The target is a lipocalin-like domain-containing protein from an unclassified Polaribacter, possibly just one domain of it: MFFLFFISFNLNSQNINENLIGVWSFKSNLSKNHFILSKEDSLTIKNIGYQFLENKKLIVRHFVNTRICMMSDLRFKNYKKGSWKIENDILSITWLKNKNNIKEKWIIYNCSREELEIKIIDYQIKN

The starting design is a helical minibinder of 66 residues: SFEKEVLKTYKEMMRVVDENMGKSEAERVKKEIQSILEKNKDSKDKDLLNIAKGIFYYIALYIISQ

Co-folded model of the target and the binder:
Amino acid sequence: MFFLFFISFNLNSQNINENLIGVWSFKSNLSKNHFILSKEDSLTIKNIGYQFLENKKLIVRHFVNTRICMMSDLRFKNYKKGSWKIENDILSITWLKNKNNIKEKWIIYNCSREELEIKIIDYQIKN
Amino acid sequence: SFEKEVLKTYKEMMRVVDENMGKSEAERVKKEIQSILEKNKDSKDKDLLNIAKGIFYYIALYIISQ
């Protein structure tokens, strides 16, 4: 029983690394910090998105504005200085939005080719 | 339909704001969400849905960071 569990866990980790590559955007939430993201063709949508690259680099598409109440016209930018890694189904993300270093941690529940199910467990902004 | 999905996303984010913010902050944030969606109501249905989804995700990140 335990041996089969370890084999299944390792296979899921390998599939996650392969399937994660590409562009993802928010699709829906299951609860306040539990989300479904969907695969996209590119980071040119009017949405927050993440592009995970094979070399562990990350491009994040995000609002230019820092506060929602100042968004009279929505503008998005791709921030190209980010990185990611997966350890024990925890996805760690770091990226730079101007002078702010942003660190995120996600639990990955499922990562198919078209759907990514996550729980965001940490989000830190450092100047 | 895209319209139903936008409405669902809108209702979910309003609920999340009410549940996770103080009364004064929640009222202000809800008014700003409404203003943004109203300014973009004539967008293509897919674009409006993506805007709503992006706002919701941003709010969730804000709450988690507190």
């Amino acid at each position: 029983m335990f041996f089969l569990f370890f084999i299944s866990f390792n296979l899921n980790s390998q599939n996650i690394n392969e399937n994660l590559i590409g562009v993802w955007s928010f699709k829906s939430n299951l609860s306040k910090n539990h989300f479904i993201l969907s695969k996209e063709d590119s980071l040119t949508i009017k949405n927050i998105g993440y592009q995970f690259l094979e070399n562990k680099k990350l491009i994040v598409r995000h609002f230019v504005n820092t506060r929602i109440c100042m968004m009279s016209d929505l503008r998005f930018k791709n921030y190209k200085k980010g990185s990611w890694k997966i350890e024990n189904d925890i996805l760690s993300i770091t990226w730079l939005k101007n002078k702010n270093n942003i660190k995120e941690k996600w639990i990955i529940y499922n990562c198919s080719r078209e759907e990514l199910e996550i729980k965001i467990i940490d989000y830190q902004i450092k100047n | 339909s895209f319209e139903k999905e936008v409405l669902k996303t809108y209702k979910e984010m309003m609920r999340v704001v009410d549940e996770n913010m103080g009364k004064s902050e929640a009222e202000r944030v809800k008014k700003e969400i409404q203003s943004i969606l109203e300014k973009n109501k004539d967008s293509k249905d897919k674009d409006l849905l993506n805007i709503a989804k992006g706002i919701f995700y941003y709010i969730a990140l804000y709450i988690i960071s507190q």

Nothing here has been made or tested at the bench; every structure and every effect on binding is a prediction.

The site is built mostly from strands and loops. The target's strands offer a largely hydrophobic surface, including Phe26, Phe35, Tyr50, Ile120 and Tyr123. Beside it lie a loop carrying Lys46 and Asn47 and a longer stretch running from Asn65 to Leu74. At the start, the binder lays its third helix across the strands, while its second helix touches the target's Cys69, Met71 and Leu74.

Our first variant is L61Y. Upon this swap, the complex is predicted to form far less readily than with the starting design. The binder's Leu61, on the third helix, rests against the target's Tyr123. With tyrosine there, no reliable placement of the binder emerges, so we have no new contacts to read. Plausibly the larger ring and its hydroxyl overfill a space that suits leucine.

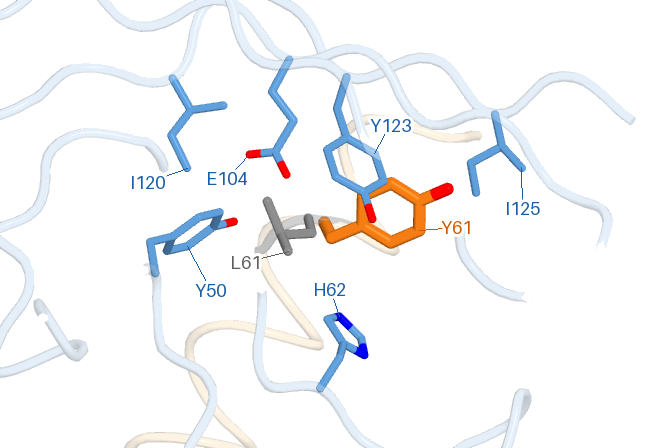
L61Y laid onto the earlier design's pose near the target's Tyr50, Ile120 and Tyr123, with the old side chain gray, the new one orange and target residues blue. These views use one predicted model apiece and draw its polar contacts as dashes; the discussion ignores those that don't recur across predictions.

Next comes E32K, which seems not to matter for predicted binding. Glu32, on the binder's second helix, touches the target's Cys69. Lysine keeps that contact, adds Ile68 and hydrogen bonds to the backbone of Met71. Neither the reversed charge nor the extra contacts bring a clear benefit, perhaps because tying down a flexible side chain costs about what it gains. The starting design remains the running best.

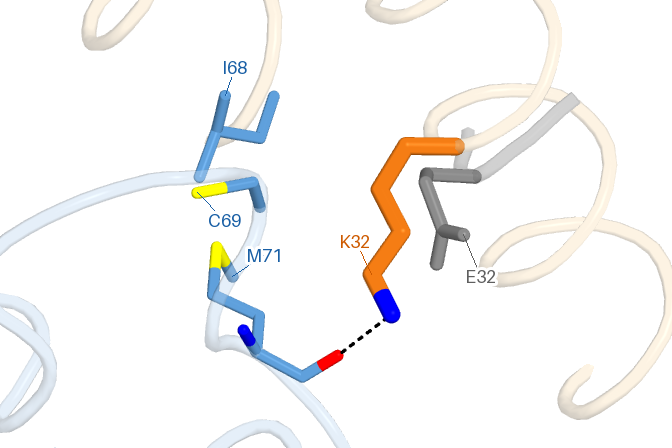
E32K beside the target's Ile68, Cys69 and Met71.

Put simply, K53R makes the modelled binder stick to the target much more tightly. Lys53, on the third helix, lies against the target's Phe26 and Lys27. Arginine stays against Lys27 and forms a hydrogen bond to its backbone, and elsewhere the binder's Asp47 comes into contact with the target's Lys46. The charge is unchanged, so the advantage probably comes from arginine's longer reach and its broad guanidinium group, a good donor to backbone oxygens. We carry K53R forward in the new running best.

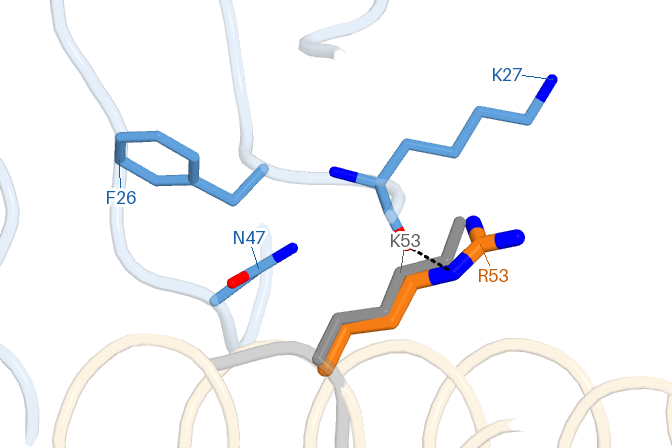
K53R with the target's Phe26, Lys27 and Asn47.

Computed binding after I51V is sharply reduced. In the running best, Ile51 on the third helix nestles against the target's Lys46 and Leu74, and its backbone hydrogen bonds to that of Lys46. Valine, one carbon shorter, keeps only Leu74. A new contact between the binder's Lys39 and the target's Ser72 does not make up for it. Isoleucine's extra bulk may be what seats the helix against the Lys46 loop.

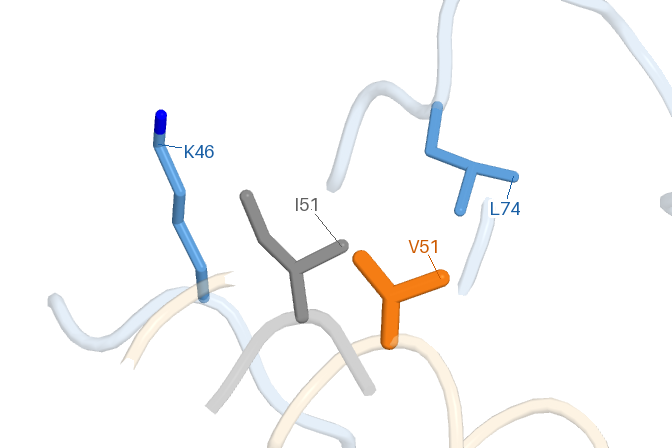
I51V with the target's Lys46 and Leu74.

At the same position, I51K computes as strongly negative for binding against the running best. Lysine only grazes the target's Lys46, losing both the backbone hydrogen bond and Leu74. The binder shifts, and its Arg53 loses the bond to the target's Lys27. A positive charge is likely a poor neighbor for a lysine and a leucine. Taken with valine, this suggests the position needs both adequate size and a hydrophobic surface.

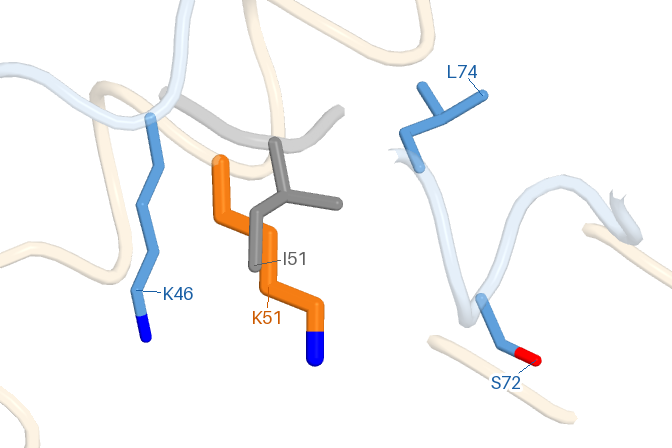
I51K near the target's Lys46, Ser72 and Leu74.

After A60P, the binder is expected to hold on far more loosely than the running best does. Ala60 sits in the third helix, its methyl group against the target's Phe35. The proline variant finds no dependable arrangement on the target. Proline has no amide hydrogen to give to a helix, so it probably distorts the very segment that carries most of the interface.

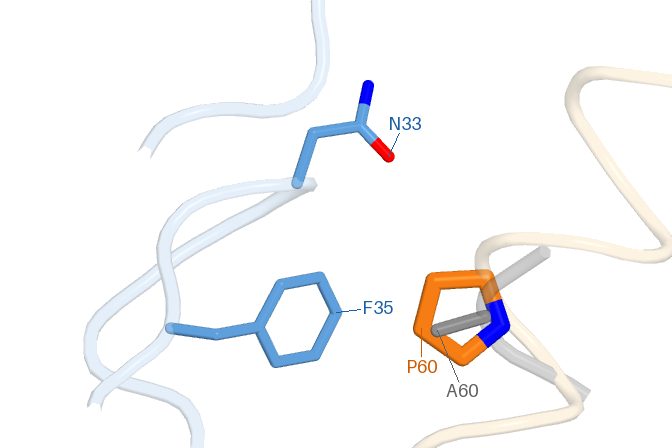
A60P next to the target's Asn33 and Phe35.

Upon M14R, the modelled complex forms much more readily. Met14, on the binder's first helix, has no consistent contact with the target. Arginine reaches the target's Asn65 and Thr66 and hydrogen bonds to Asn65, a natural match between a long polar side chain and a polar loop.

The whole binder shifts as well. On the first helix, Glu3 now meets the target's Met71, and Leu7 meets Ile68 and Cys69. In exchange, the second helix gives up its contacts from Glu32 to Cys69 and from Ile36 to Met71, and Arg53 loses its backbone hydrogen bond. Arg14 appears to anchor a pose that brings the first helix into the interface. The running best is now K53R/M14R.

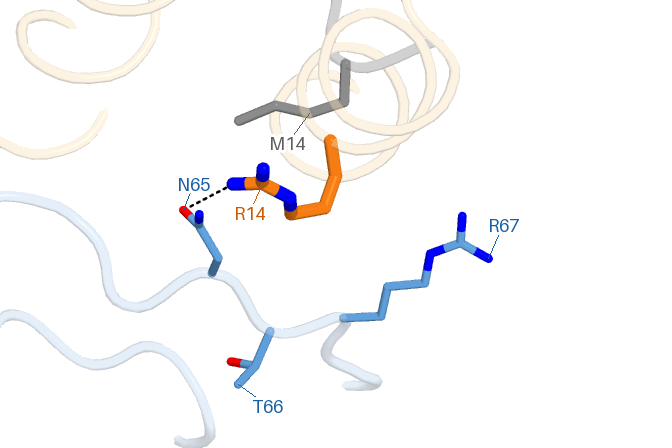
M14R with the target's Asn65, Thr66 and Arg67, the old binder laid onto the new pose.

The swap E3W seems to hurt predicted binding badly. Glu3, near the start of the first helix, touches the target's Met71. Tryptophan might look a good partner for methionine, but it makes no lasting contact. The binder's Leu7 comes away from the target's Ile68, Cys69 and Met70, while the earlier contacts of Glu32, Ile36 and Arg53 return. The binder has apparently slipped back toward its previous pose.

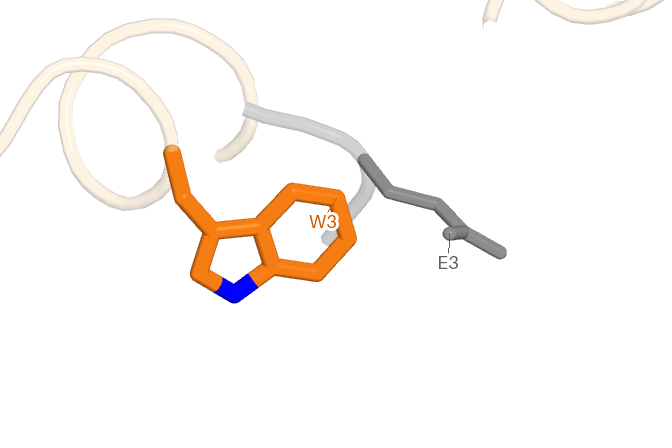
E3W, with the old binder laid onto the new pose and no target residue close enough to draw.

In plain terms, E3R is predicted to make the binder stick much less tightly. Arginine also fails to keep the target's Met71, and Leu7 lets go in the same way. So an aromatic and a positive side chain give the same result. Both are larger than glutamate, and both remove a negative charge that can stabilize the start of a helix. Either could matter, and the contacts do not tell us which.

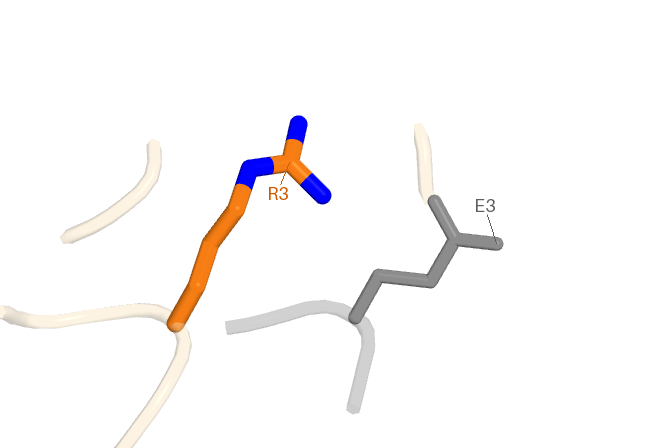
E3R, with the old binder laid onto the new pose and no target residue within drawing range.

Predicted binding after I55N is greatly reduced. Ile55, on the third helix, only brushes the target's Phe63, yet with asparagine the binder has no well-defined position on the target. That faint contact hardly explains the loss. Isoleucine may support the binder's own hydrophobic packing, which a polar residue less suited to helices would disturb.

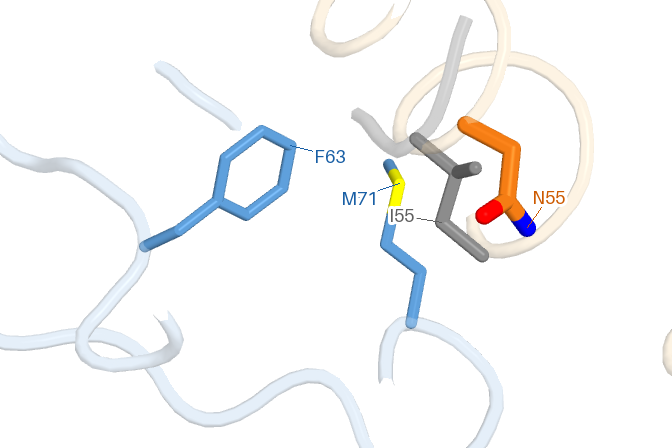
I55N near the target's Phe63 and Met71.

Set against the running best, I64V gives a strongly negative computed outcome for binding. Ile64, near the end of the third helix, fits among the target's Asn33, Phe35, Ile120, Asp122 and Tyr123. Valine loses Phe35 and Asp122 and only skims the rest. The binder shifts, and Glu3 and Leu7 lose target contacts, although Arg53 and Tyr58 gain hydrogen bonds to the target's backbone. As at position 51, a single carbon seems to decide whether a hollow is filled.

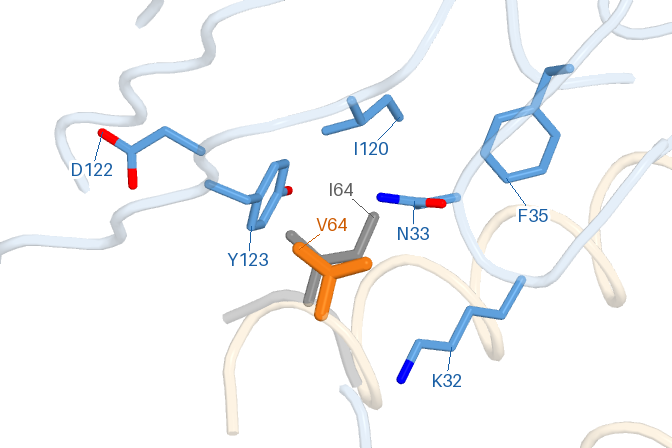
I64V among the target's Asn33, Phe35, Ile120, Asp122 and Tyr123.

After R14Y, the modelled binder holds the target far more loosely than the running best does. Arg14's hydrogen bond to the target's Asn65 disappears, as does its contact with Thr66, and tyrosine finds no regular partner. Glu3 and Leu7 lose their contacts, and those of the second helix return. A rigid ring with a hydroxyl apparently cannot stand in for arginine's flexible arm and charged tip.

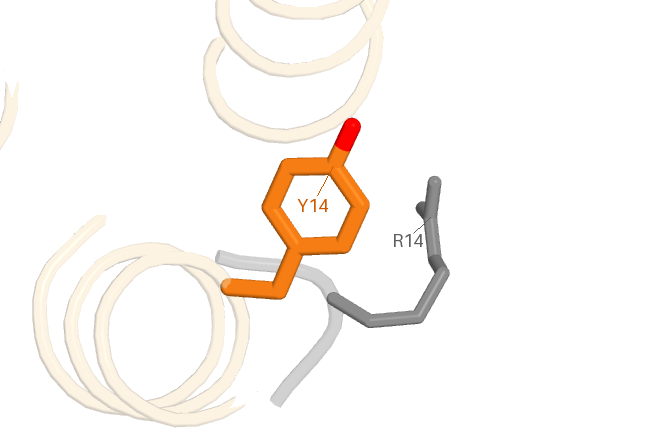
R14Y, with the old binder laid onto the new pose and no target residue near enough to show.

Upon D18E, the complex is expected to form much less readily. Asp18, a turn along the first helix from Arg14, makes a salt bridge with the target's Arg67. Glutamate has the same charge and one more carbon, but it holds no stable contact. The binder shifts, and the Glu3 and Leu7 contacts go too. The salt bridge presumably depends on where the carboxylate sits as well as on its charge.

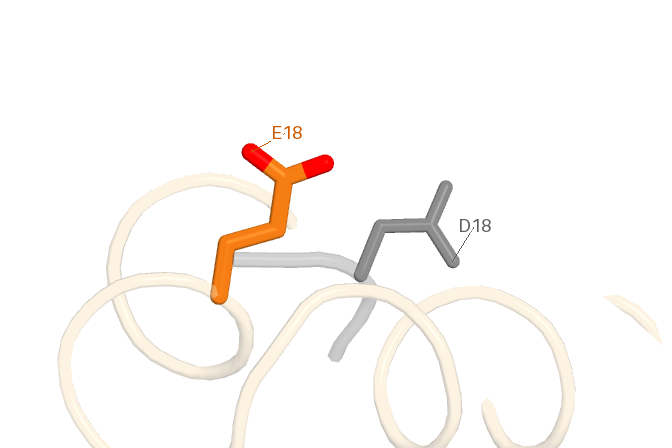
D18E, with the old binder laid onto the new pose and no target residue close enough to appear.

Now N50H, which seems to hurt modelled binding, clearly though not drastically. Asn50, on the third helix, lightly touches the target's Ile45, Lys46 and Asn47. Histidine presses against them more fully and hydrogen bonds to Asn47, so locally it looks like a gain. But the binder moves, trading the contacts of Glu3 and Leu7 for contacts from Val29, Glu32 and Ile36. The likely lesson is that a better local fit can cost more elsewhere than it earns.

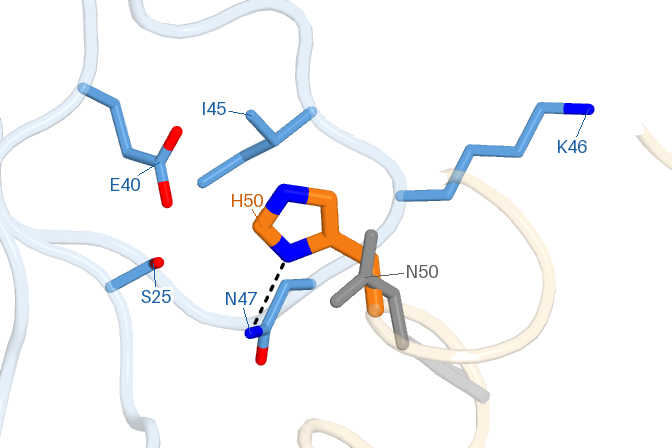
N50H alongside the target's Ile45, Lys46 and Asn47.

Put simply, R14K leaves the binder sticking far less tightly in the prediction. Lysine keeps the positive charge but fails to hold the target's Asn65 or Thr66, and again the second helix takes over contacts from the first. Methionine, tyrosine and lysine all fail to engage this loop, which points to the reach and hydrogen-bonding geometry of the guanidinium group as what counts.

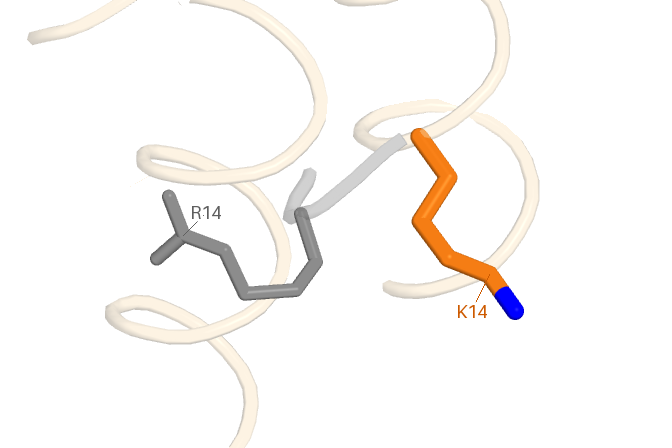
R14K, with the old binder laid onto the new pose and no target residue near enough to draw.

Modelled binding after F56I is much reduced. Phe56, on the third helix, lies against the target's Phe26 and Asn29, and isoleucine keeps only Phe26. The binder shifts so that its Glu12 and Arg15 hydrogen bond to the backbone of Asn29, while Glu3 and Leu7 lose their partners. A broad, flat ring probably spans this patch in a way that a branched aliphatic side chain cannot.

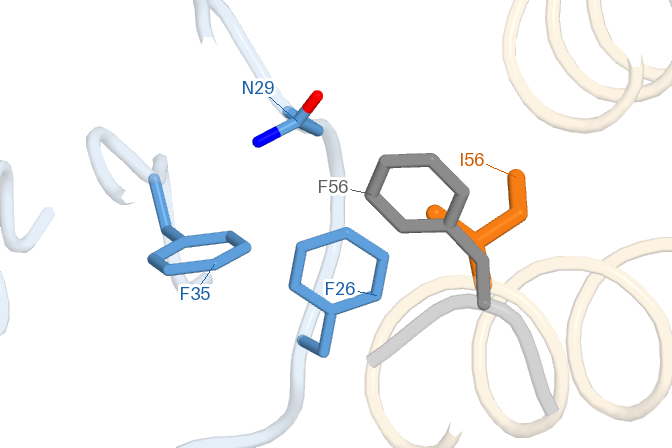
F56I with the target's Phe26, Asn29 and Phe35.

Compared with the running best, Y57F is computed to be strongly negative for binding. Tyr57, on the third helix, sits among the target's Phe26, Phe35, Ile48, Tyr50 and Ile120, and hydrogen bonds to Tyr50. Phenylalanine keeps all those neighbors but has no hydroxyl for the bond. The pose shifts, and Glu3 and Leu7 again lose their hold. That hydrogen bond may fix the ring's position within an otherwise greasy pocket.

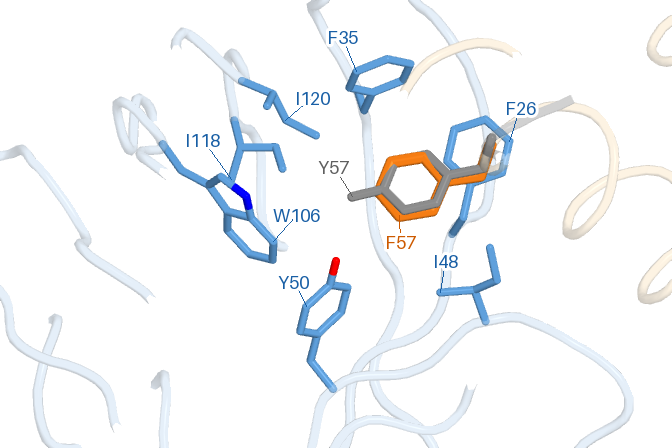
Y57F among the target's Phe26, Phe35, Ile48, Tyr50 and Ile120.

The best design overall is therefore K53R/M14R, predicted to bind far better than the start, with a confidently modelled interface: SFEKEVLKTYKEMRRVVDENMGKSEAERVKKEIQSILEKNKDSKDKDLLNIARGIFYYIALYIISQ

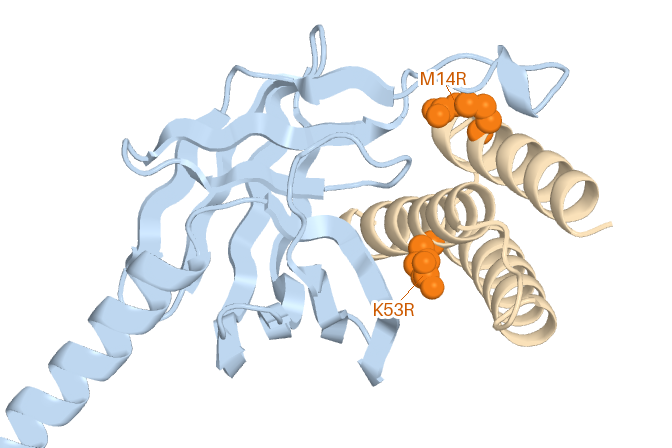
The whole final complex, with the target pale blue, the binder pale orange and the side chains that differ from the start as orange spheres.

So what does this target want? The predictions favor a closely fitted third helix on the binder, with Tyr57 bonded to the target's Tyr50, an aromatic Phe56 against Phe26 and Asn29, and full-sized isoleucines at 51 and 64. They favor keeping Ile55, Ala60 and Leu61, and they prefer arginine to lysine at 53, although its backbone hydrogen bond is absent from the final pose.

They also favor a first helix that engages the target's long loop, with Arg14 at Asn65 and Thr66, Asp18 and Glu19 paired with Arg67, and Glu3 and Leu7 toward Met71. They argue against shortening the isoleucines, putting polar residues in their place or proline in the third helix, and adding bulk at 3, 50 or 61. Even conservative swaps deserve caution, because the computed gains belong to a whole pose, and an extra local contact is worth little if the first helix comes away.